The target is the acyl carrier protein of Cyanophyceae.

Target sequence: MTQIQTTSSFTTESIQAWFIAQIAEQTSIDPEDIDVNDRFDNFGLNSARAMLIASRAEKMLGFQLSPSWLWHYPTIAGLSQRLAEEAQQLEADLLQTLDHRNPSPSPQRNRNQINS

Starting minibinder sequence: PSRRERILAVVAKVQKKKKGVRFELIDEAAYVFVIRLEMDDGSGRMNWIVIPKYSEAEVESELELRYDLLVRAVRKNN

Co-folded model of the target and the binder:
């Protein structure tokens, strides 16, 4: 159904898989036992390992992770969805040939002088 | 051959078919790979995540799709 979404470089599913792999490596938890709906702080990561994973995510995605996103999205599933949305917006700006309609979430210029 | 070796062989196959873009494995986390496509002249790039459920044929098709999108995006901005 979402064919445009399947051509995106970064889907929620792919980012989730990436986080599962990173957490499994840092914690020795079996990837199959990692629940994407658990909070990150339930996996036993210390600050250094969490920072390493965040740094690697920034390199992979090509943008900085806002500290507020971890506060607002404390699970793999929630953060992955938020990151996929950000990545898709940035990718759409780069490619621009996939959808020729007006930019959807951009701040609009003030519309004026409509009345007459 | 290992899955890593099979994926890299797919990347090399696409590399031979698609001119003007370098394809490179830039990150690997357990069973997940990140492939970068970069224009030879530096005019653009993109990354793509390969997850374990993708077949070699799906990886090939997606790399070709990403190539076409990158080239088109760069040409539009030129």
């Amino acid at each position: 159904m979402t064919q445009i979404q399947t051509t995106s470089s970064f889907t929620t599913e792919s980012i989730q898989a990436w986080f599962i792999a990173q957490i499994a490596e840092q914690t020795s938890i079996d990837p199959e036992d990692i629940d994407v709906n658990d909070r990150f702080d339930n996996f036993g990561l210390n600050s250094a390992r969490a920072m390493l994973i965040a740094s690697r995510a920034e390199k992979m995605l090509g943008f900085q992770l806002s500290p507020s996103w971890l506060w607002h999205y404390p699970t793999i599933a929630g953060l992955s969805q938020r990151l996929a949305e950000e990545a898709q917006q940035l990718e759409a700006d780069l490619l621009q040939t996939l959808d020729h309609r007006n930019p959807s979430p951009s701040p609009q210029r003030n519309r004026n002088q409509i009345n007459s | 051959p290992s899955r890593r070796e099979r994926i890299l062989a797919v990347v090399a196959k696409v590399q031979k078919k698609k001119k003007g873009v370098r394809f490179e494995l830039i990150d690997e986390a357990a069973y997940v790979f990140v492939i970068r496509l970069e224009m030879d002249d530096g005019s653009g790039r993109m990354n793509w995540i390969v997850i374990p459920k993708y077949s070699e044929a799906e990886v090939e098709s997606e790399l070709e799709l990403r190539y076409d999108l990158l080239v088109r995006a760069v040409r539009k901005n030129n």

All structures and binding effects described here are computed predictions, not experimental results.

What does N47L do in the binder's third strand, where Asn47 hydrogen bonds through its backbone to target Ser9 and through its side chain to the backbone of target Met60? It brings a large predicted loss, and the starting design stays. The variant has no reliable placement on the target. Leucine is close to asparagine in size but lacks the amide, so the likely cost is the bond to Met60.

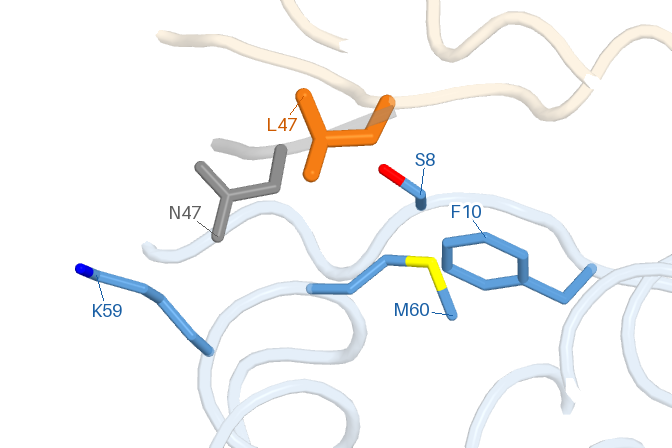
N47L is shown with the old side chain in gray, the new one in orange, and target Ser8, Phe10, Lys59 and Met60 in blue. The close-ups each come from a single predicted structure, whose polar contacts are dashed; the discussion ignores those that don't recur across predictions.

How does the binder fare with K16R, at a first-helix site with no lasting target contact, and K76A, at a second-helix site that grazes target Thr97? Predicted affinity increases, and both substitutions are carried forward. The binder shifts, with Ala76 resting against target Leu98, Ala30 against target Ala21, and Asp27 hydrogen bonding to target Gln22, while binder Tyr31 leaves target Pro31. A small nonpolar side chain plausibly suits Leu98 better than lysine, though neither substitution is tested alone.

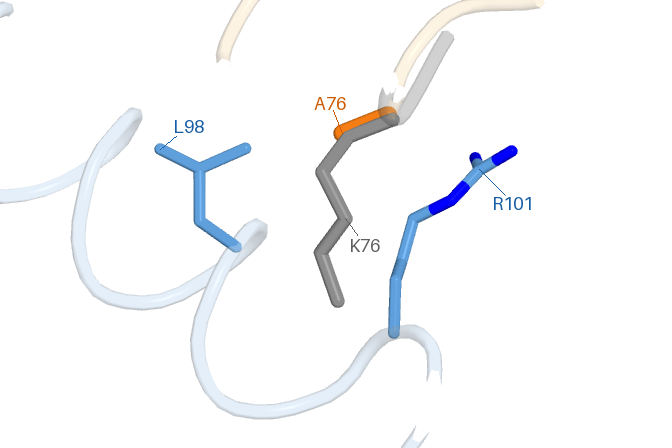
K76A appears beside target Leu98 and Arg101, with the old binder laid onto the new pose.

What follows from R36I, K53N and A73V, given that binder Arg36 brushes target Lys59, loop residue Lys53 forms a salt bridge with target Glu13, and Ala73 sits against target Leu94? The result is a large predicted loss against the best design so far, with no dependable bound arrangement. Removing the charge pair or crowding Leu94 with a branched valine could each contribute.

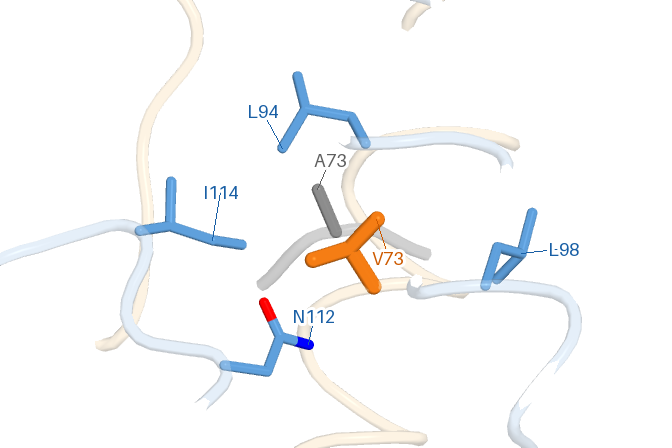
A73V is drawn with target Leu94, Leu98, Asn112 and Ile114.

What happens with K53V and R66E, when binder Lys53 pairs with target Glu13, and Arg66 in the second helix touches target Ser9 and pairs with target Glu91? Predicted affinity decreases sharply, and no convincing complex emerges. Charge is a likely reason: valine cannot form a salt bridge, and the new glutamate would face another acid.

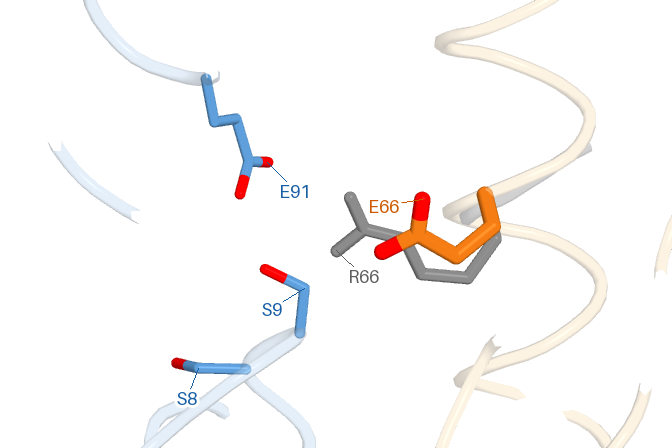
R66E is laid onto the earlier pose, near target Ser8, Ser9 and Glu91.

How do Y54F and A76K compare with the best design so far, whose loop residue Tyr54 skims target Ser14 and whose Ala76 lies against target Leu98? The pair is predicted to be very harmful. The binder moves, Phe54 holds no steady contact, and Lys76 only just reaches Leu98. This fits a preference for alanine at binder position 76, although the missing tyrosine hydroxyl may also matter.

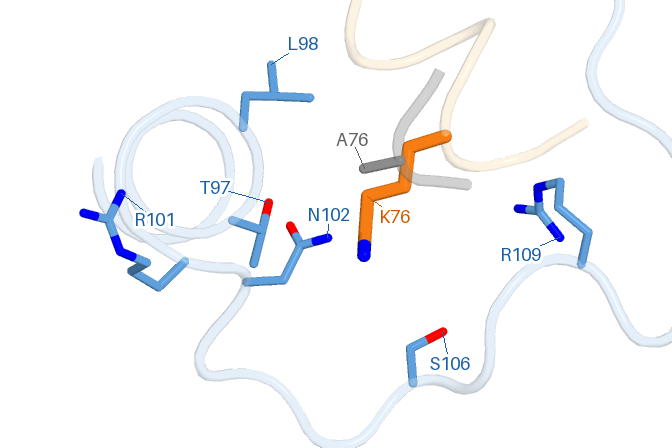
A76K is shown among target residues including Thr97, Leu98 and Arg101.

Binder Glu58 lies in the second helix without a regular target partner, so what does E58P do? It causes a large predicted loss, leaving the binding position uncertain. Direct contacts do not explain this. Proline lacks a backbone NH and restricts the chain, so it may distort a helix that carries interface residues farther along.

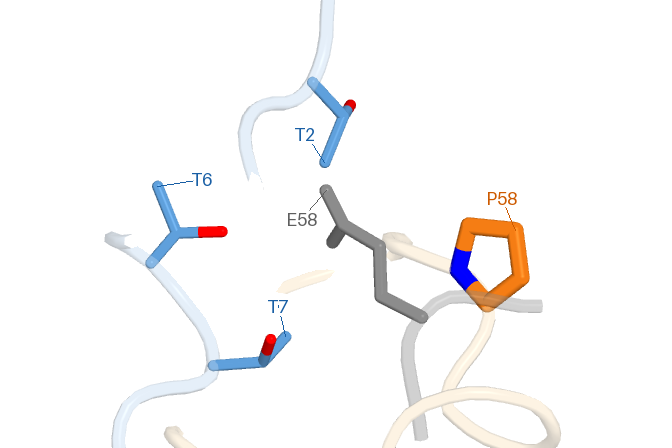
E58P is overlaid on the earlier pose with target Thr2, Thr6 and Thr7.

What comes of Y54V, E58L and L69E, where binder Tyr54 lightly touches target Ser14, Glu58 has no steady partner, and Leu69 in the second helix grazes target Glu91 and Leu95? Predicted affinity decreases greatly, and the variant cannot be placed with confidence. A glutamate beside an acid and a leucine seems a poor match, but this round cannot separate the three substitutions.

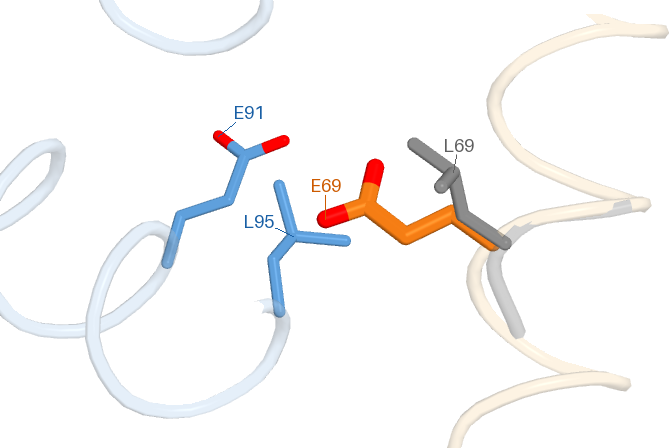
L69E is set onto the earlier pose beside target Glu91 and Leu95.

How does the binder's second helix take E62D, A73L and N77F, when Glu62 hydrogen bonds to target Thr7, Ala73 meets target Leu94, and Asn77 makes no lasting contact? The combination gives a large predicted loss and no trustworthy complex. The shorter aspartate may fall short of Thr7, or the two bulkier side chains may keep the helix from seating.

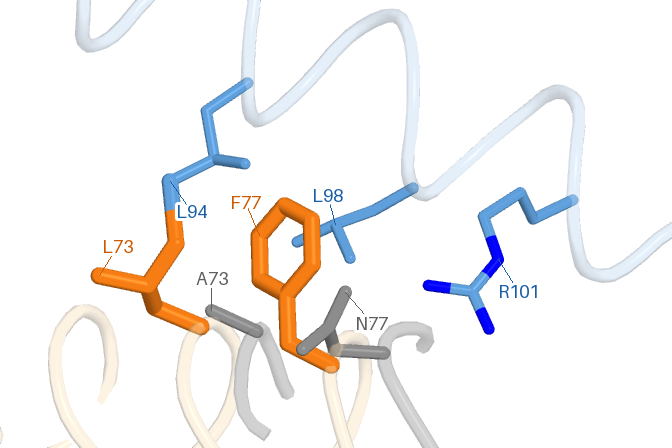
A73L and N77F appear with target Leu94, Leu98 and Arg101.

What about E62Q alone, replacing the binder glutamate that touches and hydrogen bonds to target Thr7? This is a predicted gain, and the variant becomes the best design so far. Gln62 has no steady target contact, but binder Ser43 and Arg45 gain backbone-to-backbone hydrogen bonds with target Ile4, and Arg45 also bonds to target Gln5. The benefit looks indirect: removing the charge, which aspartate retains, may let the target's N-terminal segment settle along the binder's third strand.

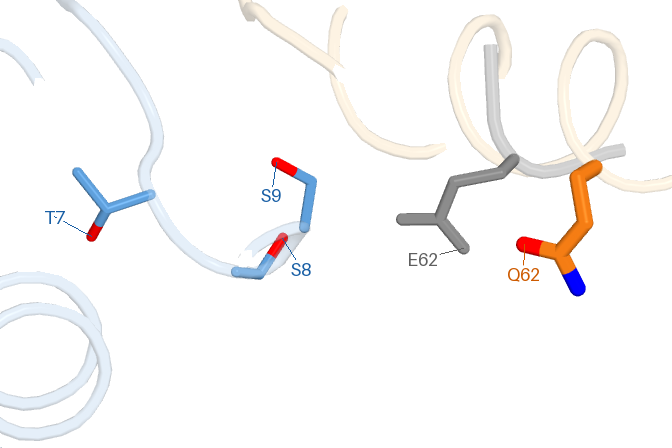
E62Q is drawn near target Thr7, Ser8 and Ser9.

What is the effect of N47D with I51Y, where binder Asn47 bonds to target Ser9 and Met60, and loop residue Ile51 nestles against target Glu13, Ser14 and Ala17? Together they are predicted to be very harmful, and no clear binding mode remains. Aspartate, like leucine, cannot donate a side-chain hydrogen bond to a backbone carbonyl, which may link this round to the first. Tyrosine may also be too large for the space isoleucine fills.

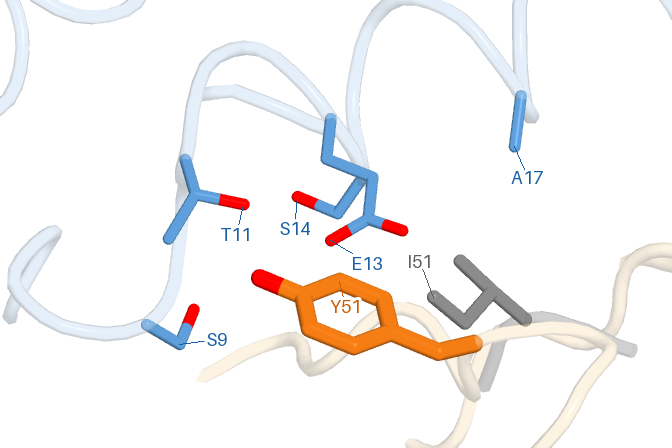
I51Y is laid onto the earlier pose among target residues including Glu13, Ser14 and Ala17.

Binder Ala30 sits in a loop against target Ala21, so how does A30W turn out? Predicted affinity decreases steeply, with no reliable fit to the target. The loop probably approaches the target helix too closely to accommodate an indole ring in place of a methyl group.

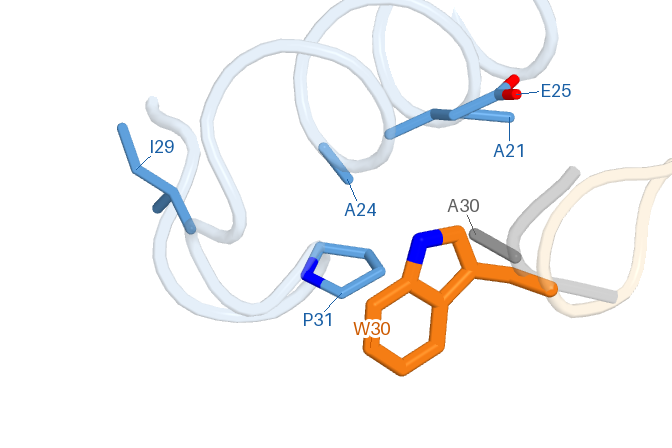
A30W is shown with target Ala21, Ala24, Glu25, Ile29 and Pro31.

What do D41M and M46H do, given that binder loop residue Asp41 brushes target Met1 and third-strand Met46 leans on target Ser9? They produce a large predicted loss, and the complex is poorly defined. Rigid, polar histidine may not reproduce the packing of flexible methionine, though the loop substitution could equally be responsible.

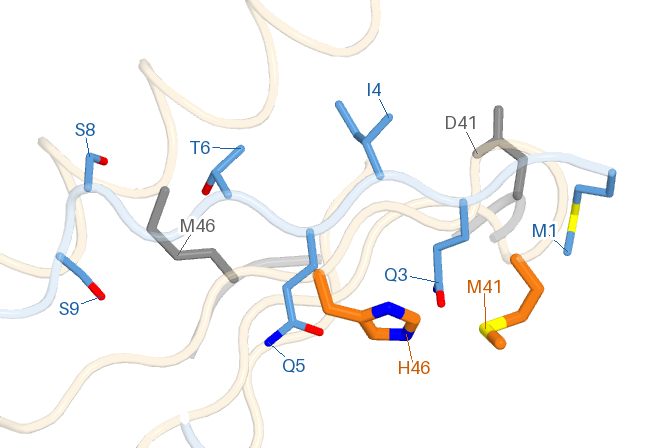
M46H and D41M are overlaid on the earlier pose near target residues including Met1, Ile4 and Ser9.

How do D27S, A30V and A76M fare, when binder Asp27 in the first strand hydrogen bonds to target Trp18 and Gln22, Ala30 meets target Ala21, and Ala76 meets target Leu98? The set is predicted to be strongly harmful, yielding no credible placement. Serine may be too short to keep both bonds, and both alanine sites receive more bulk than they may have room for.

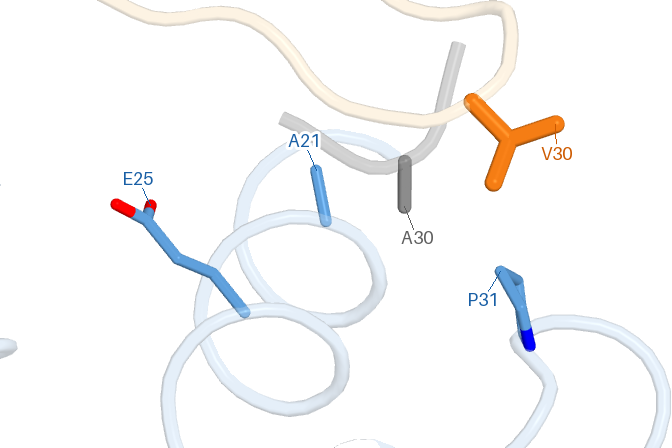
A30V appears beside target Ala21, Glu25 and Pro31.

What results from E38P, L69K and N78D, where binder Glu38 in the second strand hydrogen bonds to target Gln3, Leu69 now grazes target Ser8, and terminal Asn78 has no regular partner? There is a large predicted loss, with the bound position unresolved. Proline would remove the side-chain bond and may disturb the sheet, but the two new charges cannot be ruled out.

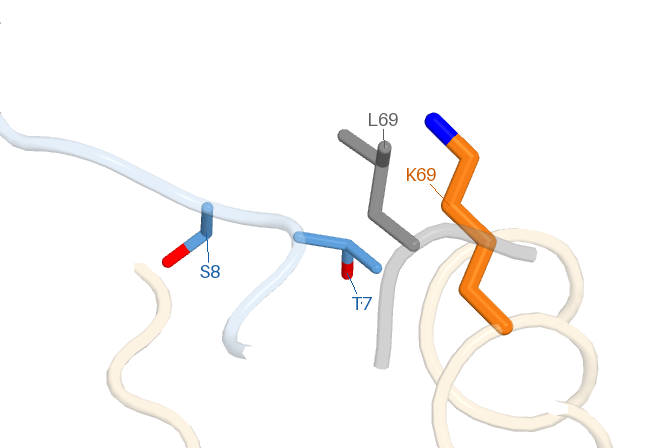
L69K is drawn with target Thr7 and Ser8.

What do R45S and A73G change, given that binder Arg45 lies along target Gln3 and Gln5, bonding to Gln5 and the backbones of Ile4 and Thr6, while binder Ala73 now skims target Ile4, Thr6 and Leu98? Predicted affinity decreases. In the shifted complex, Ser45 has no steady contact and Gly73 only grazes Leu98. Binder Ala29, Ser43 and Met46 also part from target Glu25, Ile4 and Ser9, respectively. Arginine may help hold the target's N-terminal segment, and glycine may loosen the binder's helix.

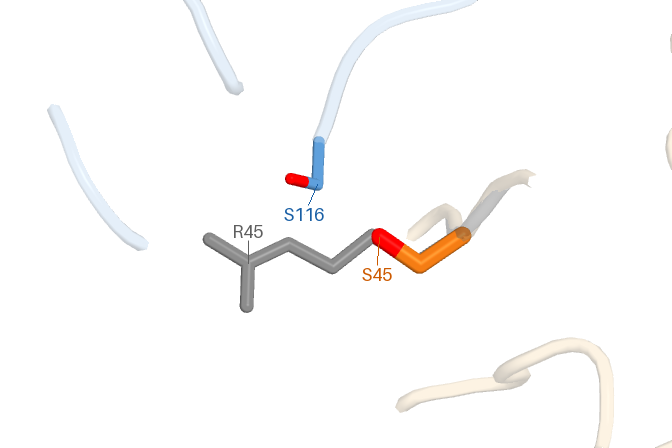
R45S is shown with target Ser116, the old binder laid onto the new pose.

How does the design respond to K53N and V74M, when binder Lys53 forms its salt bridge with target Glu13 and second-helix Val74 rests on target Ile4? It suffers a large predicted loss. Asn53 hardly reaches Glu13, and Met74 finds no lasting partner. The binder repositions, gaining a bond from Arg66 to the backbone of target Thr7 but losing its backbone bonds to Ile4. The missing salt bridge is a plausible cause, shared by every Lys53 replacement, although none is tested alone.

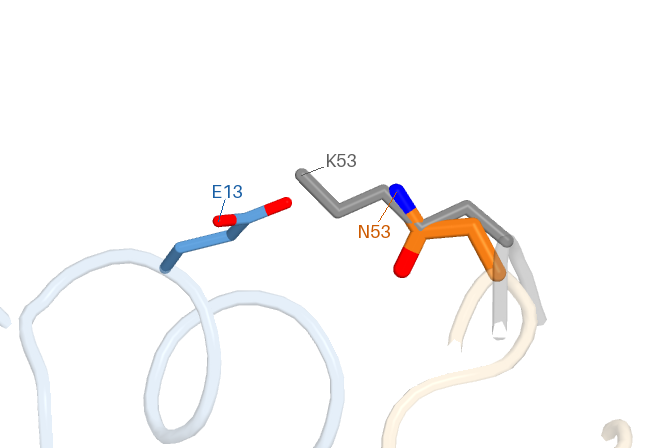
K53N appears next to target Glu13.

What happens with I7V, Y31G and W48H, where binder Ile7 in the first helix and Tyr31 in a loop lack steady contacts, and third-strand Trp48 lies against target Ser9? The trio is predicted to be helpful and is kept. His48 both touches and hydrogen bonds to Ser9, while Val7 and Gly31 still have no regular partners. As the binder shifts, Asn47 bonds to the backbone of target Lys59, the Ile49 backbone bonds to Ser9, and Arg66 regains its salt bridge with target Glu91. The bonds from binder Ser43 and Arg45 to target Ile4 and Gln5 disappear. A smaller, polar ring may suit the serine, but the credit cannot be assigned to one substitution.

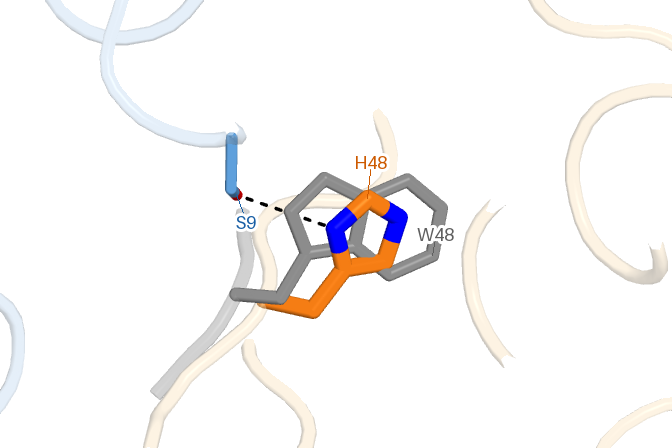
W48H is shown with target Ser9, the old binder laid onto the new pose.

This variant is the best overall. It carries I7V, K16R, Y31G, W48H, E62Q and K76A, with a confidently modelled interface and a large predicted gain over the start.

Final sequence: PSRRERVLAVVAKVQRKKKGVRFELIDEAAGVFVIRLEMDDGSGRMNHIVIPKYSEAEVESQLELRYDLLVRAVRANN

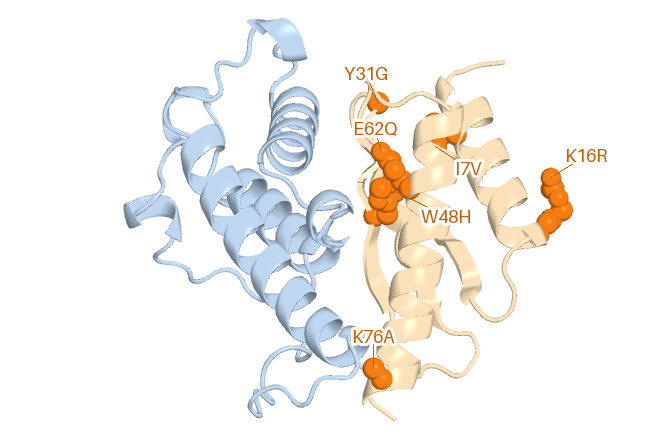
The final complex has the target in pale blue and the binder in pale orange, with side chains that differ from the start as orange spheres.

For this target, the predictions favor a nonpolar patch on and beside the binder's sheet: Val32, Val34, Ile49 and Ile51 cover target Phe10, Ser14, Ala17, Trp18 and Met60. Small side chains appear to suit the close approaches, with binder Ala29 and Ala30 at target Ala21, Ala73 at target Leu94, and Ala76 at target Leu98. Binder Leu69 adds nonpolar contact with target Ile4 and Leu95.

Around that patch, the predictions favor matched polar groups on the binder: an amide at 47 for the target backbone at Lys59 and Met60, histidine at 48 for target Ser9, aspartate at 27 for target Trp18 and Gln22, and positive charges at 53 and 66 for target Glu13 and Glu91. Neutral glutamine is preferred to glutamate at 62.

Single substitutions argue most clearly against leucine at binder position 47, tryptophan at 30 and proline at 58. The combined rounds suggest, less certainly, that a design should also avoid breaking the salt bridges, enlarging the alanines at 73 and 76, placing a charge at 69, or putting proline into a strand.